# A helical minibinder against a Paraburkholderia mechanosensitive channel protein

The starting design is a 94-residue minibinder with four helices. Its target is a mechanosensitive ion channel family protein from Paraburkholderia, possibly a single domain of it.

Starting design: SHIRAVIKNPALMREYARGYYKYFKKWIKTSGASKKQIKKFKRNQSKSANRNKKAVVRAIKKHSSKKDAKKKIKVVRKILKKFSKKMLALALAA

Target: MINYSSGGTQRIEVEVELAERKDVDAAIGELKKLIADDPRVLSGATLAPVVTVAGYPDDGGATLRIAAWVRTPDVPLAGGDLQAHAQAALEQAGCPVAA

A model of the two together, with the target as the first chain:
């Protein structure tokens, strides 16, 4: 008998700063693809991950936020990996990340 | 995957490192983690980073000429050395 309920789940948030506002739509698409491919991100009907625009700072860029659910033991390593992969994926896609 | 992207452009390892540093720095400030927990996280992060470095180096060697592989591995190692130094400094300051 495997106990599937132990460990719990936690919501994590990862923010990425885009250098240019014009890239927001493309960046959201790339982040959704990244999330869909991450095996630690839960995707049940009530725990769906989201990508939103968190803000438009004065420097002309945009702040994107990923909110996702992972199993508690996977925090903070899953959060760190997701942050790192998001930044690399956006640079790869031609959506430069602010310094 | 990210390994294929890094094979084509090793400088992308810089964005990976910057992202992980950003998250770790935030986690230290906001999580209420003890000194012992930060040390454990840094140790686990170091193990993960070493495995990723080995995988990237192996993939570069497999998919590049000897001359190109040398150049790409040098870039990757330089980036990860700087990152490791920054992560250690951050953990010690906490």
């Amino acid at each position: 008998m495997i106990n599937y309920s132990s460990g719990g789940t936690q919501r994590i948030e990862v923010e990425v700063e885009l250098a240019e506002r014009k890239d927001v739509d493309a960046a959201i698409g790339e982040l959704k693809k990244l999330i869909a491919d991450d095996p630690r991100v839960l995707s049940g009907a009530t725990l769906a991950p989201v990508v939103t625009v968190a803000g438009y700072p004065d420097d002309g860029g945009a702040t994107l936020r990923i909110a996702a659910w992972v199993r508690t033991p996977d925090v903070p390593l899953a959060g760190g990996d997701l942050q790192a992969h998001a930044q690399a994926a956006l640079e790869q896609a031609g959506c430069p990340v602010a310094a | 995957s990210h390994i294929r992207a890094v094979i084509k452009n090793p400088a992308l390892m810089r964005e990976y490192a910057r992202g992980y540093y950003k998250y770790f720095k935030k986690w230290i400030k906001t999580s209420g983690a003890s000194k012992k927990q930060i040390k454990k996280f840094k140790r686990n992060q170091s193990k993960s980073a070493n495995r990723n470095k080995k995988a990237v180096v192996r993939a570069i060697k497999k998919h590049s000429s000897k001359k190109d592989a040398k150049k790409k591995i040098k870039v990757v190692r330089k980036i990860l050395k700087k990152f490791s130094k920054k992560m250690l400094a951050l953990a010690l300051a906490a």

The binder lays helix 2 along the target helix that runs from Gly79 to Gln92. Binder Leu12, Glu15, Tyr16, Tyr20 and Tyr23 line this face, while Lys22 and Lys26 hydrogen bond to the backbone of a target strand. At one end, binder His2 and Ala5 meet target His85 and Gln92. At the other, binder Trp27 and Phe41 rest against the target loop carrying Pro76 and Leu77.

All structures and outcomes here are computed by a predictive model, and none has been confirmed by experiment. Each mutant is built on, and compared with, the working design, meaning the best one so far.

## Helices 2 and 3 against the target

What does E15K+Y16G+Y23E do to the starting design?

Prediction: The mutant underperforms in silico by a wide margin, and no reliable pose emerges. Lysine would relieve the like-charge pairing of binder Glu15 with target Glu91. However, binder Tyr16 covers target Ala84 and His85, and Tyr23 spans target Val14, Pro76, Gly79, Gly80 and Gln83. Losing both rings probably costs too much packing, and glycine may also weaken the helix.

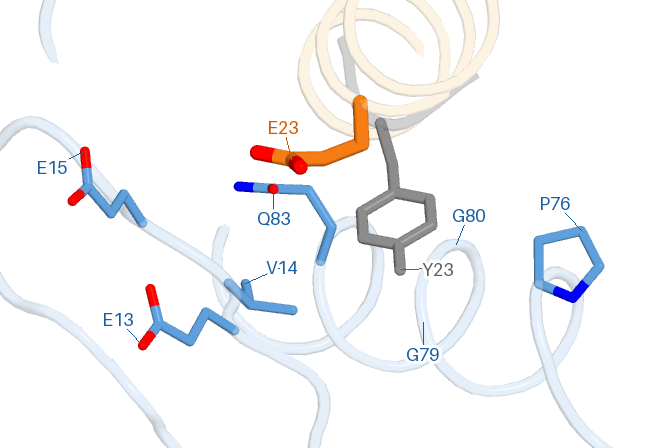
Y23E laid onto the earlier pose near target Val14, Pro76 and Gln83, with the old side chain gray, the new one orange and target residues blue. Throughout, dashed lines are the polar contacts of just the one model drawn; only those that persist from model to model count as bonds in the text.

How does F41M, in helix 3, fare?

Prediction: Predicted binding is much stronger, and this becomes the working design. Binder Phe41 packs against target Pro76 and Leu77, whereas methionine only grazes Pro76. Binder Tyr23 and Trp27 also leave Pro76, and Asn44 settles on Leu77. Binder Lys26 trades its hydrogen bond to the target Glu13 backbone for a salt bridge with target Glu15, and Lys22 reaches the backbone of target Ala98. The more flexible side chain seems to let the whole binder seat itself better.

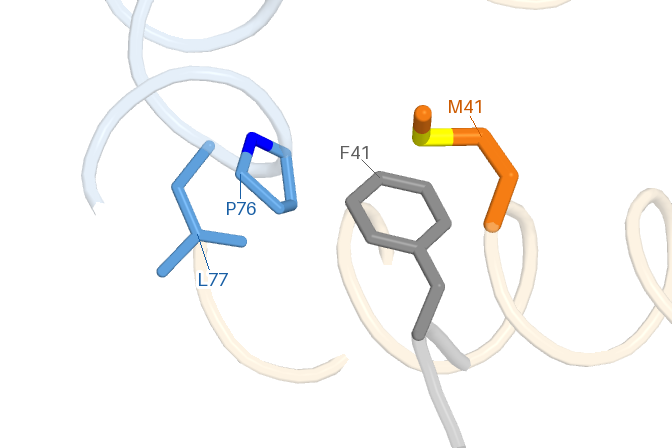
F41M beside target Pro76 and Leu77.

What follows from R18I+G19L in helix 2?

Prediction: Modelled binding is far weaker, with no trustworthy placement. In the working design, binder Arg18 hydrogen bonds to the backbone of target Ala98 and lies against Ala99, and isoleucine cannot supply that bond. Binder Gly19 skims target Gln83, Ala84 and Gln87, where a leucine may be too bulky to let the helices close.

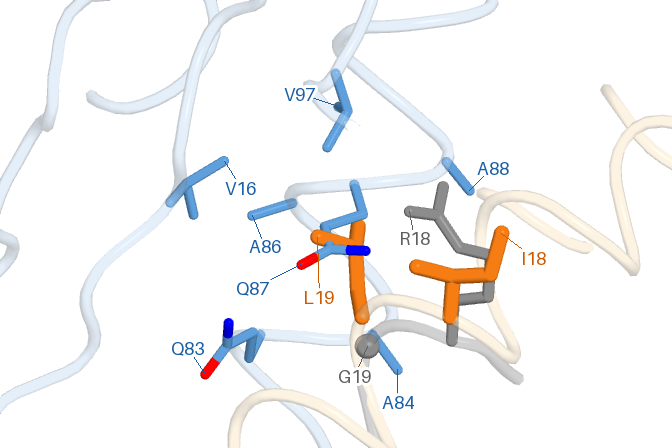
G19L and R18I laid onto the earlier pose near target Gln83, Ala84, Gln87 and Val97.

How does H2N+R18M+Y20F compare?

Prediction: It underperforms heavily in silico and cannot be docked with confidence. All three original side chains make hydrogen bonds: binder His2 to target His85, Arg18 to the target Ala98 backbone, and Tyr20 to target Asp81. Phenylalanine keeps a ring that could cover target Gly80 and Ala84 but lacks the hydroxyl, and methionine has no donor. These losses may add up, though their shares are unknown.

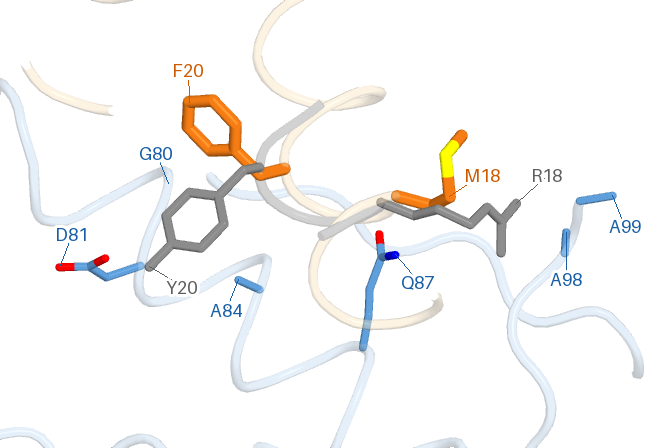
Y20F and R18M laid onto the earlier pose near target Gly80, Asp81, Ala98 and Ala99.

## Helix 1 and the central contact strip

What is the effect of I3L in helix 1?

Prediction: Predicted binding is weaker. Neither side chain keeps a contact with the target, yet the pose moves. Binder Lys26 loses its salt bridge, Tyr16 loses a hydrogen bond to target His85, and Lys22 switches from the backbone of target Ala98 to that of target Glu15. Some new packing appears on target Gln83 and Ala88. Altered packing within the binder may be what moves the interface.

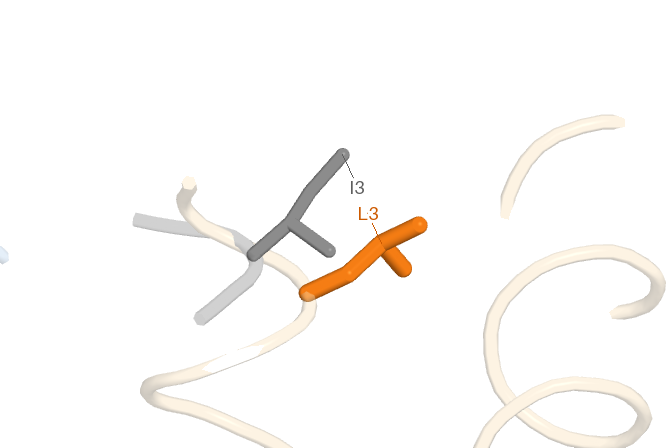
I3L, with no target residue close enough to be drawn.

What happens with Y16E+K22L+L92K?

Prediction: This mutant outperforms the working design in silico and takes its place. Binder Glu16 keeps the packing that tyrosine has on target Ala84 and Ala88 but drops the contact with His85. Binder Leu22 gives up the bond to target Ala98 and only brushes Gln83 and Gln87, and binder Ser48 loses a hydrogen bond to target Asp81. Position 92, in helix 4, has no lasting target contact. These changes are mostly losses, so the contacts do not explain the gain.

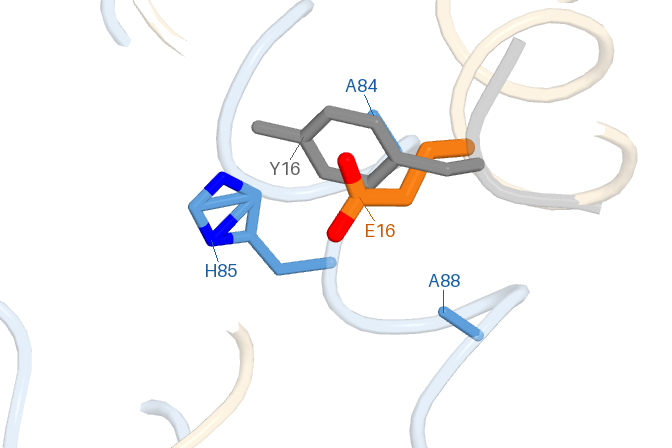
Y16E beside target Ala84, His85 and Ala88.

How does helix 2 respond to E15V+R18K+Y23Q?

Prediction: Computed binding falls sharply, and the pose becomes uncertain. Binder Glu15 lies on target Gln87 and Glu91, Arg18 now bonds to the backbones of both target Ala98 and Ala99, and Tyr23 covers target Val14, Gly79, Gly80 and Gln83. Lysine preserves the charge but not arginine's forked set of donors, glutamine lacks tyrosine's flat ring, and valine is short and suits helices less well. Any of these could contribute.

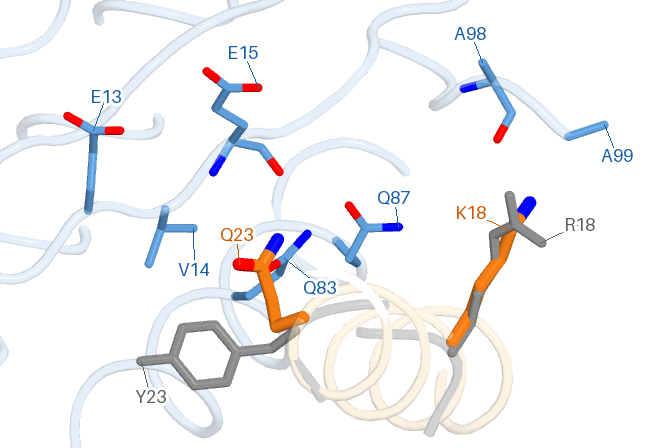
Y23Q and R18K laid onto the earlier pose near target Val14, Gln83, Ala98 and Ala99.

What comes of G19T+S48H+R51W?

Prediction: The mutant does far worse in silico, leaving no dependable pose. Tryptophan would remove the like-charge pairing of binder Arg51 with target Arg40, but all three replacements add bulk. Binder Gly19 sits just off the target helix, and Ser48 lightly touches target Leu77 and Asp81, so crowding is a plausible cause.

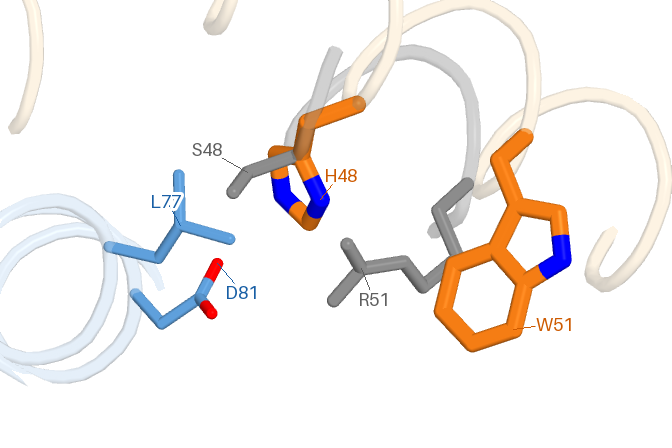
R51W and S48H laid onto the earlier pose near target Leu77 and Asp81.

Where does E15H+G19S+N44I land?

Prediction: Predicted binding is much weaker, and the binder has no convincing position. The replacements alter binder Glu15 against target Gln87 and Glu91, Gly19 beside target Ala84, and Asn44 on target Leu77. Even serine may be too large at position 19, although the other two changes could equally be responsible.

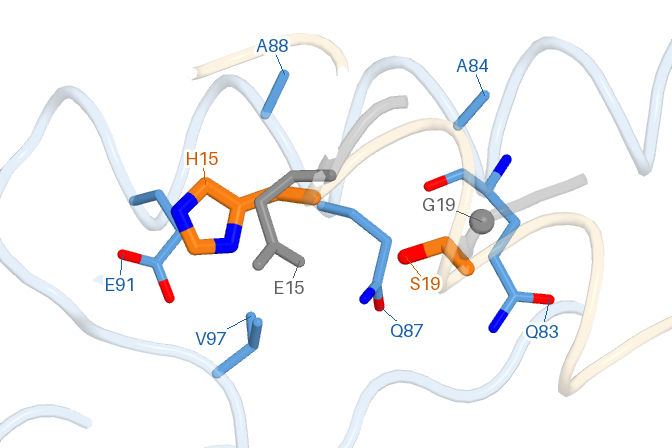
E15H and G19S laid onto the earlier pose near target Gln83, Ala84, Gln87 and Glu91.

## Helix 4 and the polar side chains of helix 2

What does E15G+A91L change?

Prediction: It underperforms greatly in silico. Glycine at binder position 15 removes the repulsion with target Glu91, but also the packing, leaving only faint contact with target Ala84 and Gln87. Binder Glu16 comes off target Ala88, and Arg18 and Gln45 lose hydrogen bonds to the backbones of target Ala98 and Pro76. Binder position 91 has no stable contact either way. Removing the charge seems a poor trade when the whole side chain goes with it.

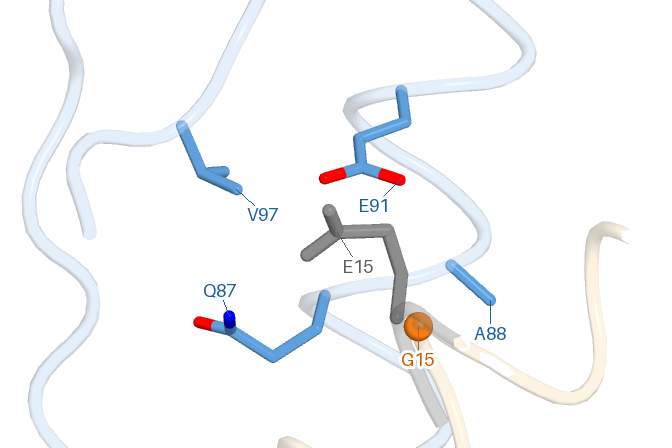
E15G beside target Gln87, Ala88, Glu91 and Val97.

Does F83Y, in helix 4, make a difference?

Prediction: Modelled binding is essentially unchanged, and the working design stays. Neither ring holds a contact with the target. Elsewhere, binder Leu12 meets target Glu91, binder Glu15 meets target Val97, and Ser48 regains its bond to target Asp81, so added contacts do not necessarily bring a better prediction.

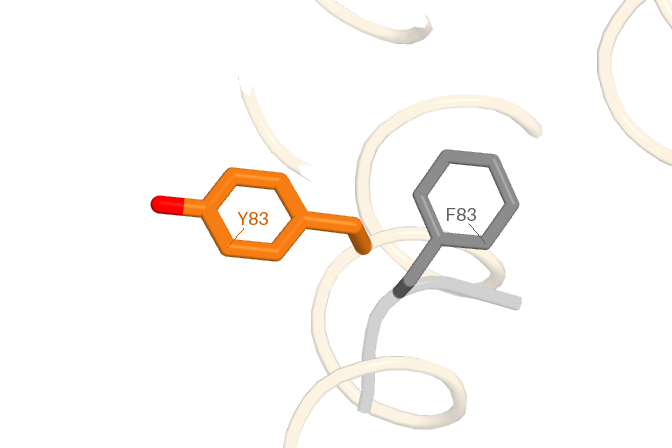
F83Y, with no target residue close enough to be drawn.

What is the result of E16N+K26N?

Prediction: Predicted binding is far weaker. Binder Glu16 packs on target Ala84 and Ala88, and Lys26 pairs with target Glu15. Neither asparagine keeps a contact, and the binder shifts. The shorter, neutral side chains probably lack the reach, and at position 26 the charge, to hold helix 2 in place.

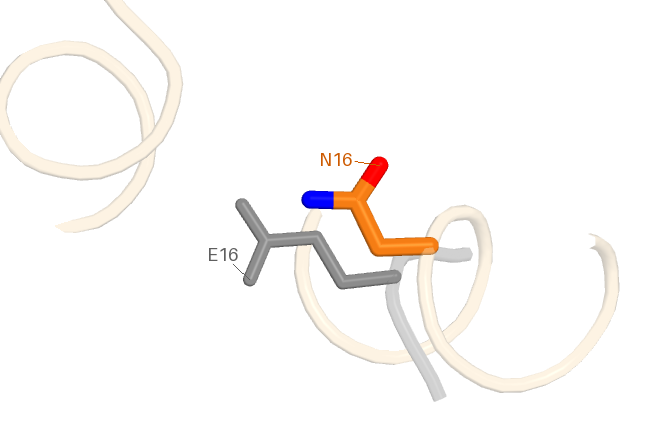
E16N with the old binder laid onto the new pose and no target residue close enough to be drawn.

How does H2I+A11K+E15Q perform?

Prediction: It outperforms in silico and is carried forward as the working design. Binder Gln15 keeps glutamate's length and packing without a negative charge beside target Glu91, and it adds a hydrogen bond to target Gln87 and contact with Ala88. Binder Ile2 sits on target Ala88 and Ala89, a nonpolar patch that suits it, where histidine lies on His85. Binder Glu16 now bonds to target His85, Leu12 meets target Glu91, and Lys11 makes no lasting contact. Both Gln15 and Ile2 look helpful, but neither is tested alone.

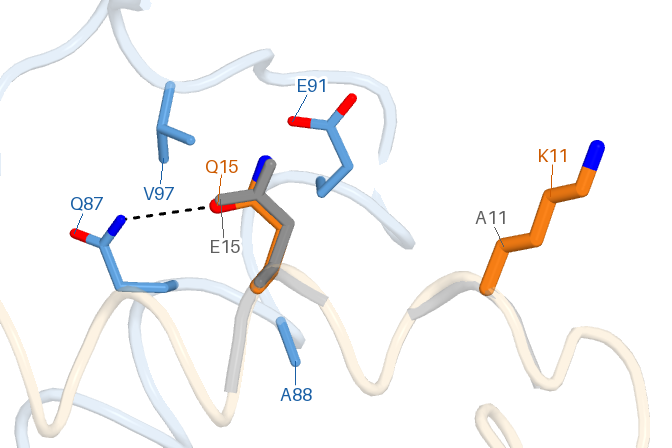
E15Q and A11K with target Gln87, Ala88, Glu91 and Val97.

## Contacts with the target's tail and strand

What does R18I do by itself?

Prediction: Computed binding is weaker. Isoleucine still packs on target Ala99, but the hydrogen bonds from binder Arg18 to the Ala98 and Ala99 backbone disappear, which suggests that they matter. The loss is milder than with R18I+G19L. That points toward Leu19 as an added burden there, although the two mutants are built on different designs.

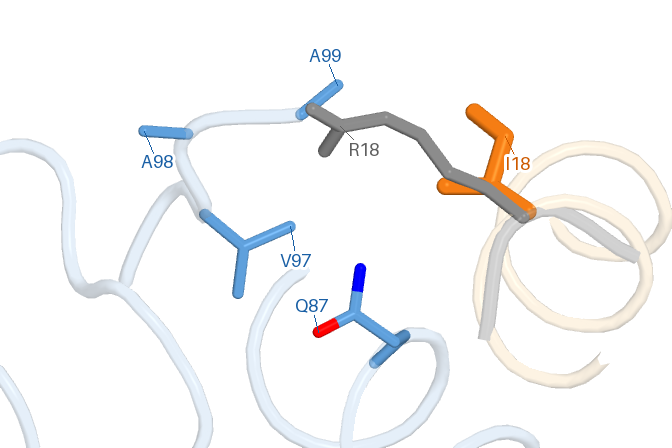
R18I beside target Gln87, Val97, Ala98 and Ala99.

What about Q15N+R18E+G19A?

Prediction: The mutant falls far behind in silico, with no credible pose. Asparagine is shorter than binder Gln15 and may not reach target Gln87. Glutamate cannot donate the hydrogen bonds that binder Arg18 gives to the target's tail, and alanine adds a methyl group where Gly19 approaches the target helix. The three effects cannot be separated.

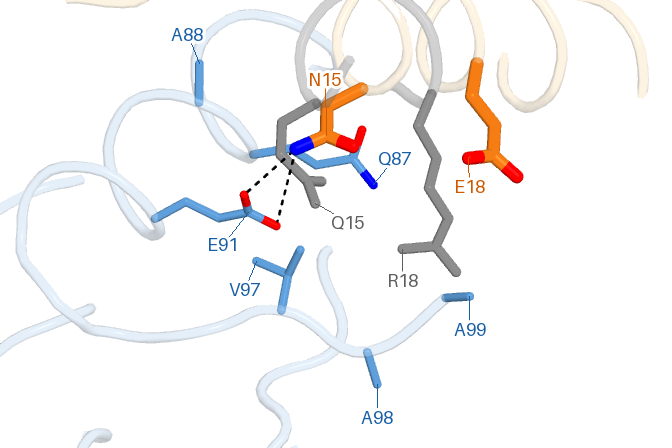
Q15N and R18E near target Gln87, Glu91, Ala98 and Ala99.

How does the design respond to K26V?

Prediction: Predicted binding is much weaker, and this one replacement is enough to leave the pose unresolved. Binder Lys26 forms the salt bridge to target Glu15, which short, uncharged valine cannot make. The bridge appears to be an anchor, though valine's poorer fit to a helix may contribute.

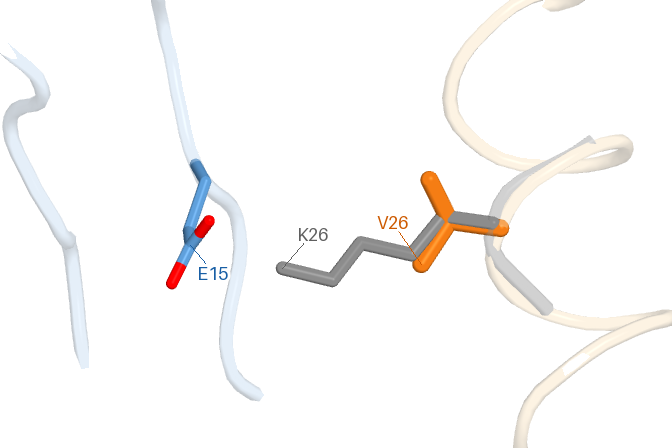
K26V beside target Glu15.

## Helix 3 and the rim of the interface

What does K26N+K47I+N52Y bring?

Prediction: It underperforms severely in silico, and its placement is unreliable. Binder Lys47 has no steady target contact in the working design, and Asn52 only grazes target His85. Removing the Lys26 salt bridge is the likeliest cause, given the result for K26V, but the two helix 3 replacements may add to it.

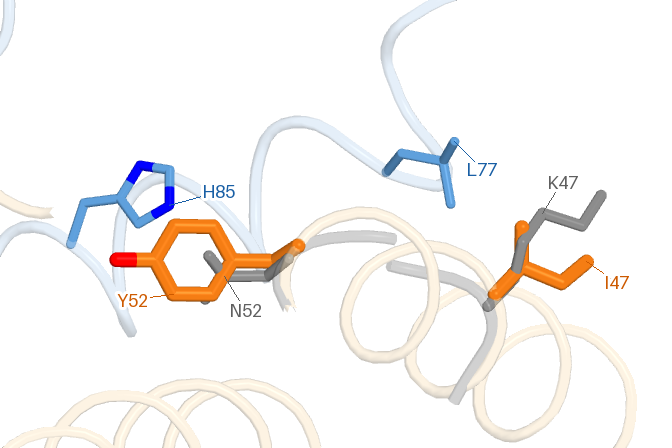
N52Y and K47I near target Leu77 and His85.

What follows from M13Q+V56L?

Prediction: Predicted binding is stronger, making this the working design. Neither position, in helices 2 and 3 respectively, has a regular target contact before or after. Even so, binder Asn44 gains target Pro76, Lys47 meets target Leu77, and Asn52 hydrogen bonds to target His85. Meanwhile binder Glu16 lets go of His85, and Gln15 leaves target Ala88. A change within the binder may bring helix 3 closer to the target.

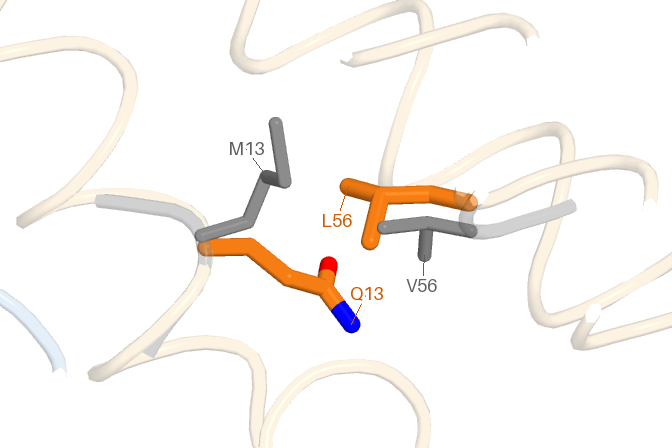
M13Q and V56L, with no target residue close enough to be drawn.

How does A5L+E16Y+Q45K compare?

Prediction: Modelled binding drops steeply. Binder Leu5 packs on target Gln92 as alanine does, and Tyr16 adds target His85 to the Ala84 and Ala88 contacts. Binder Lys45, however, loses glutamine's hydrogen bond to the target Pro76 backbone, and Asn44 and Lys47 leave that loop. Binder Phe24 and Trp27 meet Pro76 instead, and Ile2 touches His85. Since earlier working designs accommodate Tyr16, the loosening of helix 3 is the more plausible explanation.

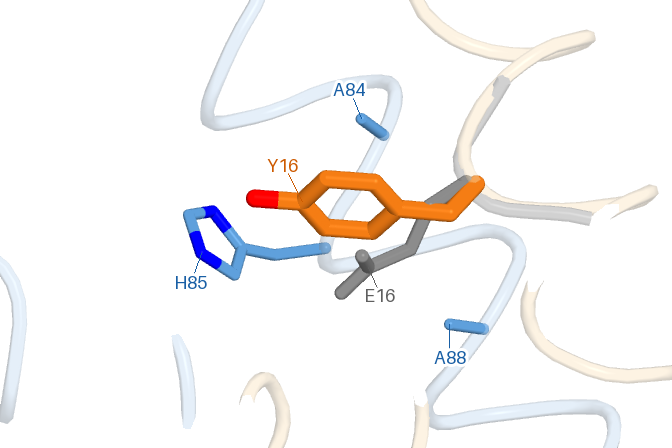
E16Y beside target Ala84, His85 and Ala88.

## The whole interface

The best design overall carries H2I+A11K+M13Q+E15Q+Y16E+K22L+F41M+V56L+L92K. It far outperforms the starting design in silico, and its interface is predicted with confidence.

Final design: SIIRAVIKNPKLQRQEARGYYLYFKKWIKTSGASKKQIKKMKRNQSKSANRNKKALVRAIKKHSSKKDAKKKIKVVRKILKKFSKKMLALAKAA

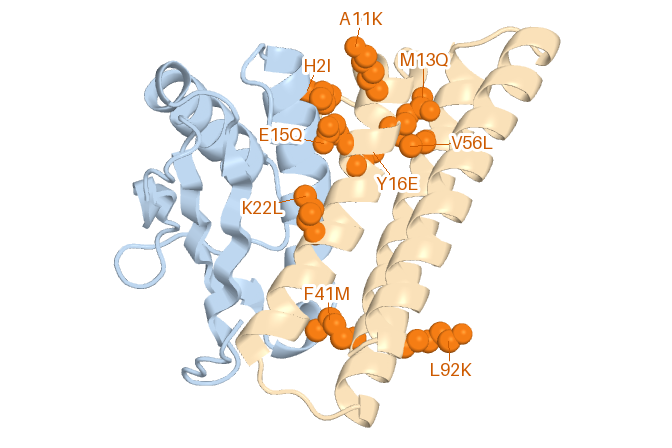
The final complex, with the target pale blue, the binder pale orange and side chains that differ from the start as orange spheres.

## What this target wants from a binder

The predictions favor a helix lying close along the target's Gly79 to Gln92 helix, held by two long, basic side chains. Binder Lys26 pairs with target Glu15, and Arg18 donates hydrogen bonds to the backbone of target Ala98 and Ala99. Single replacements support both, Lys26 most strongly.

Along that helix, the favored binder keeps Tyr20 over target Gly80, Asp81 and Ala84, Tyr23 over target Val14, Gly79, Gly80 and Gln83, and Gly19 at the close approach. Position 15 suits a long, neutral amide facing target Gln87 and Glu91, while position 16 accepts glutamate or tyrosine over target Ala84 and Ala88. Nonpolar Ile2, Ala5 and Leu12 cover the end around target Ala88 and Gln92. The evidence here comes from combined replacements and modelled contacts, so it is less certain.

On helix 3, the predictions prefer methionine to phenylalanine at position 41, with Asn44, Gln45 and Lys47 against the target's Pro76 and Leu77 loop and Asn52 bonded to target His85. They disfavor short or nonpolar substitutes at binder positions 18 and 26, and probably added bulk at 19 or loss of the ring at 23. Positions off the interface also need care, since a change as small as I3L can shift the pose and weaken predicted binding.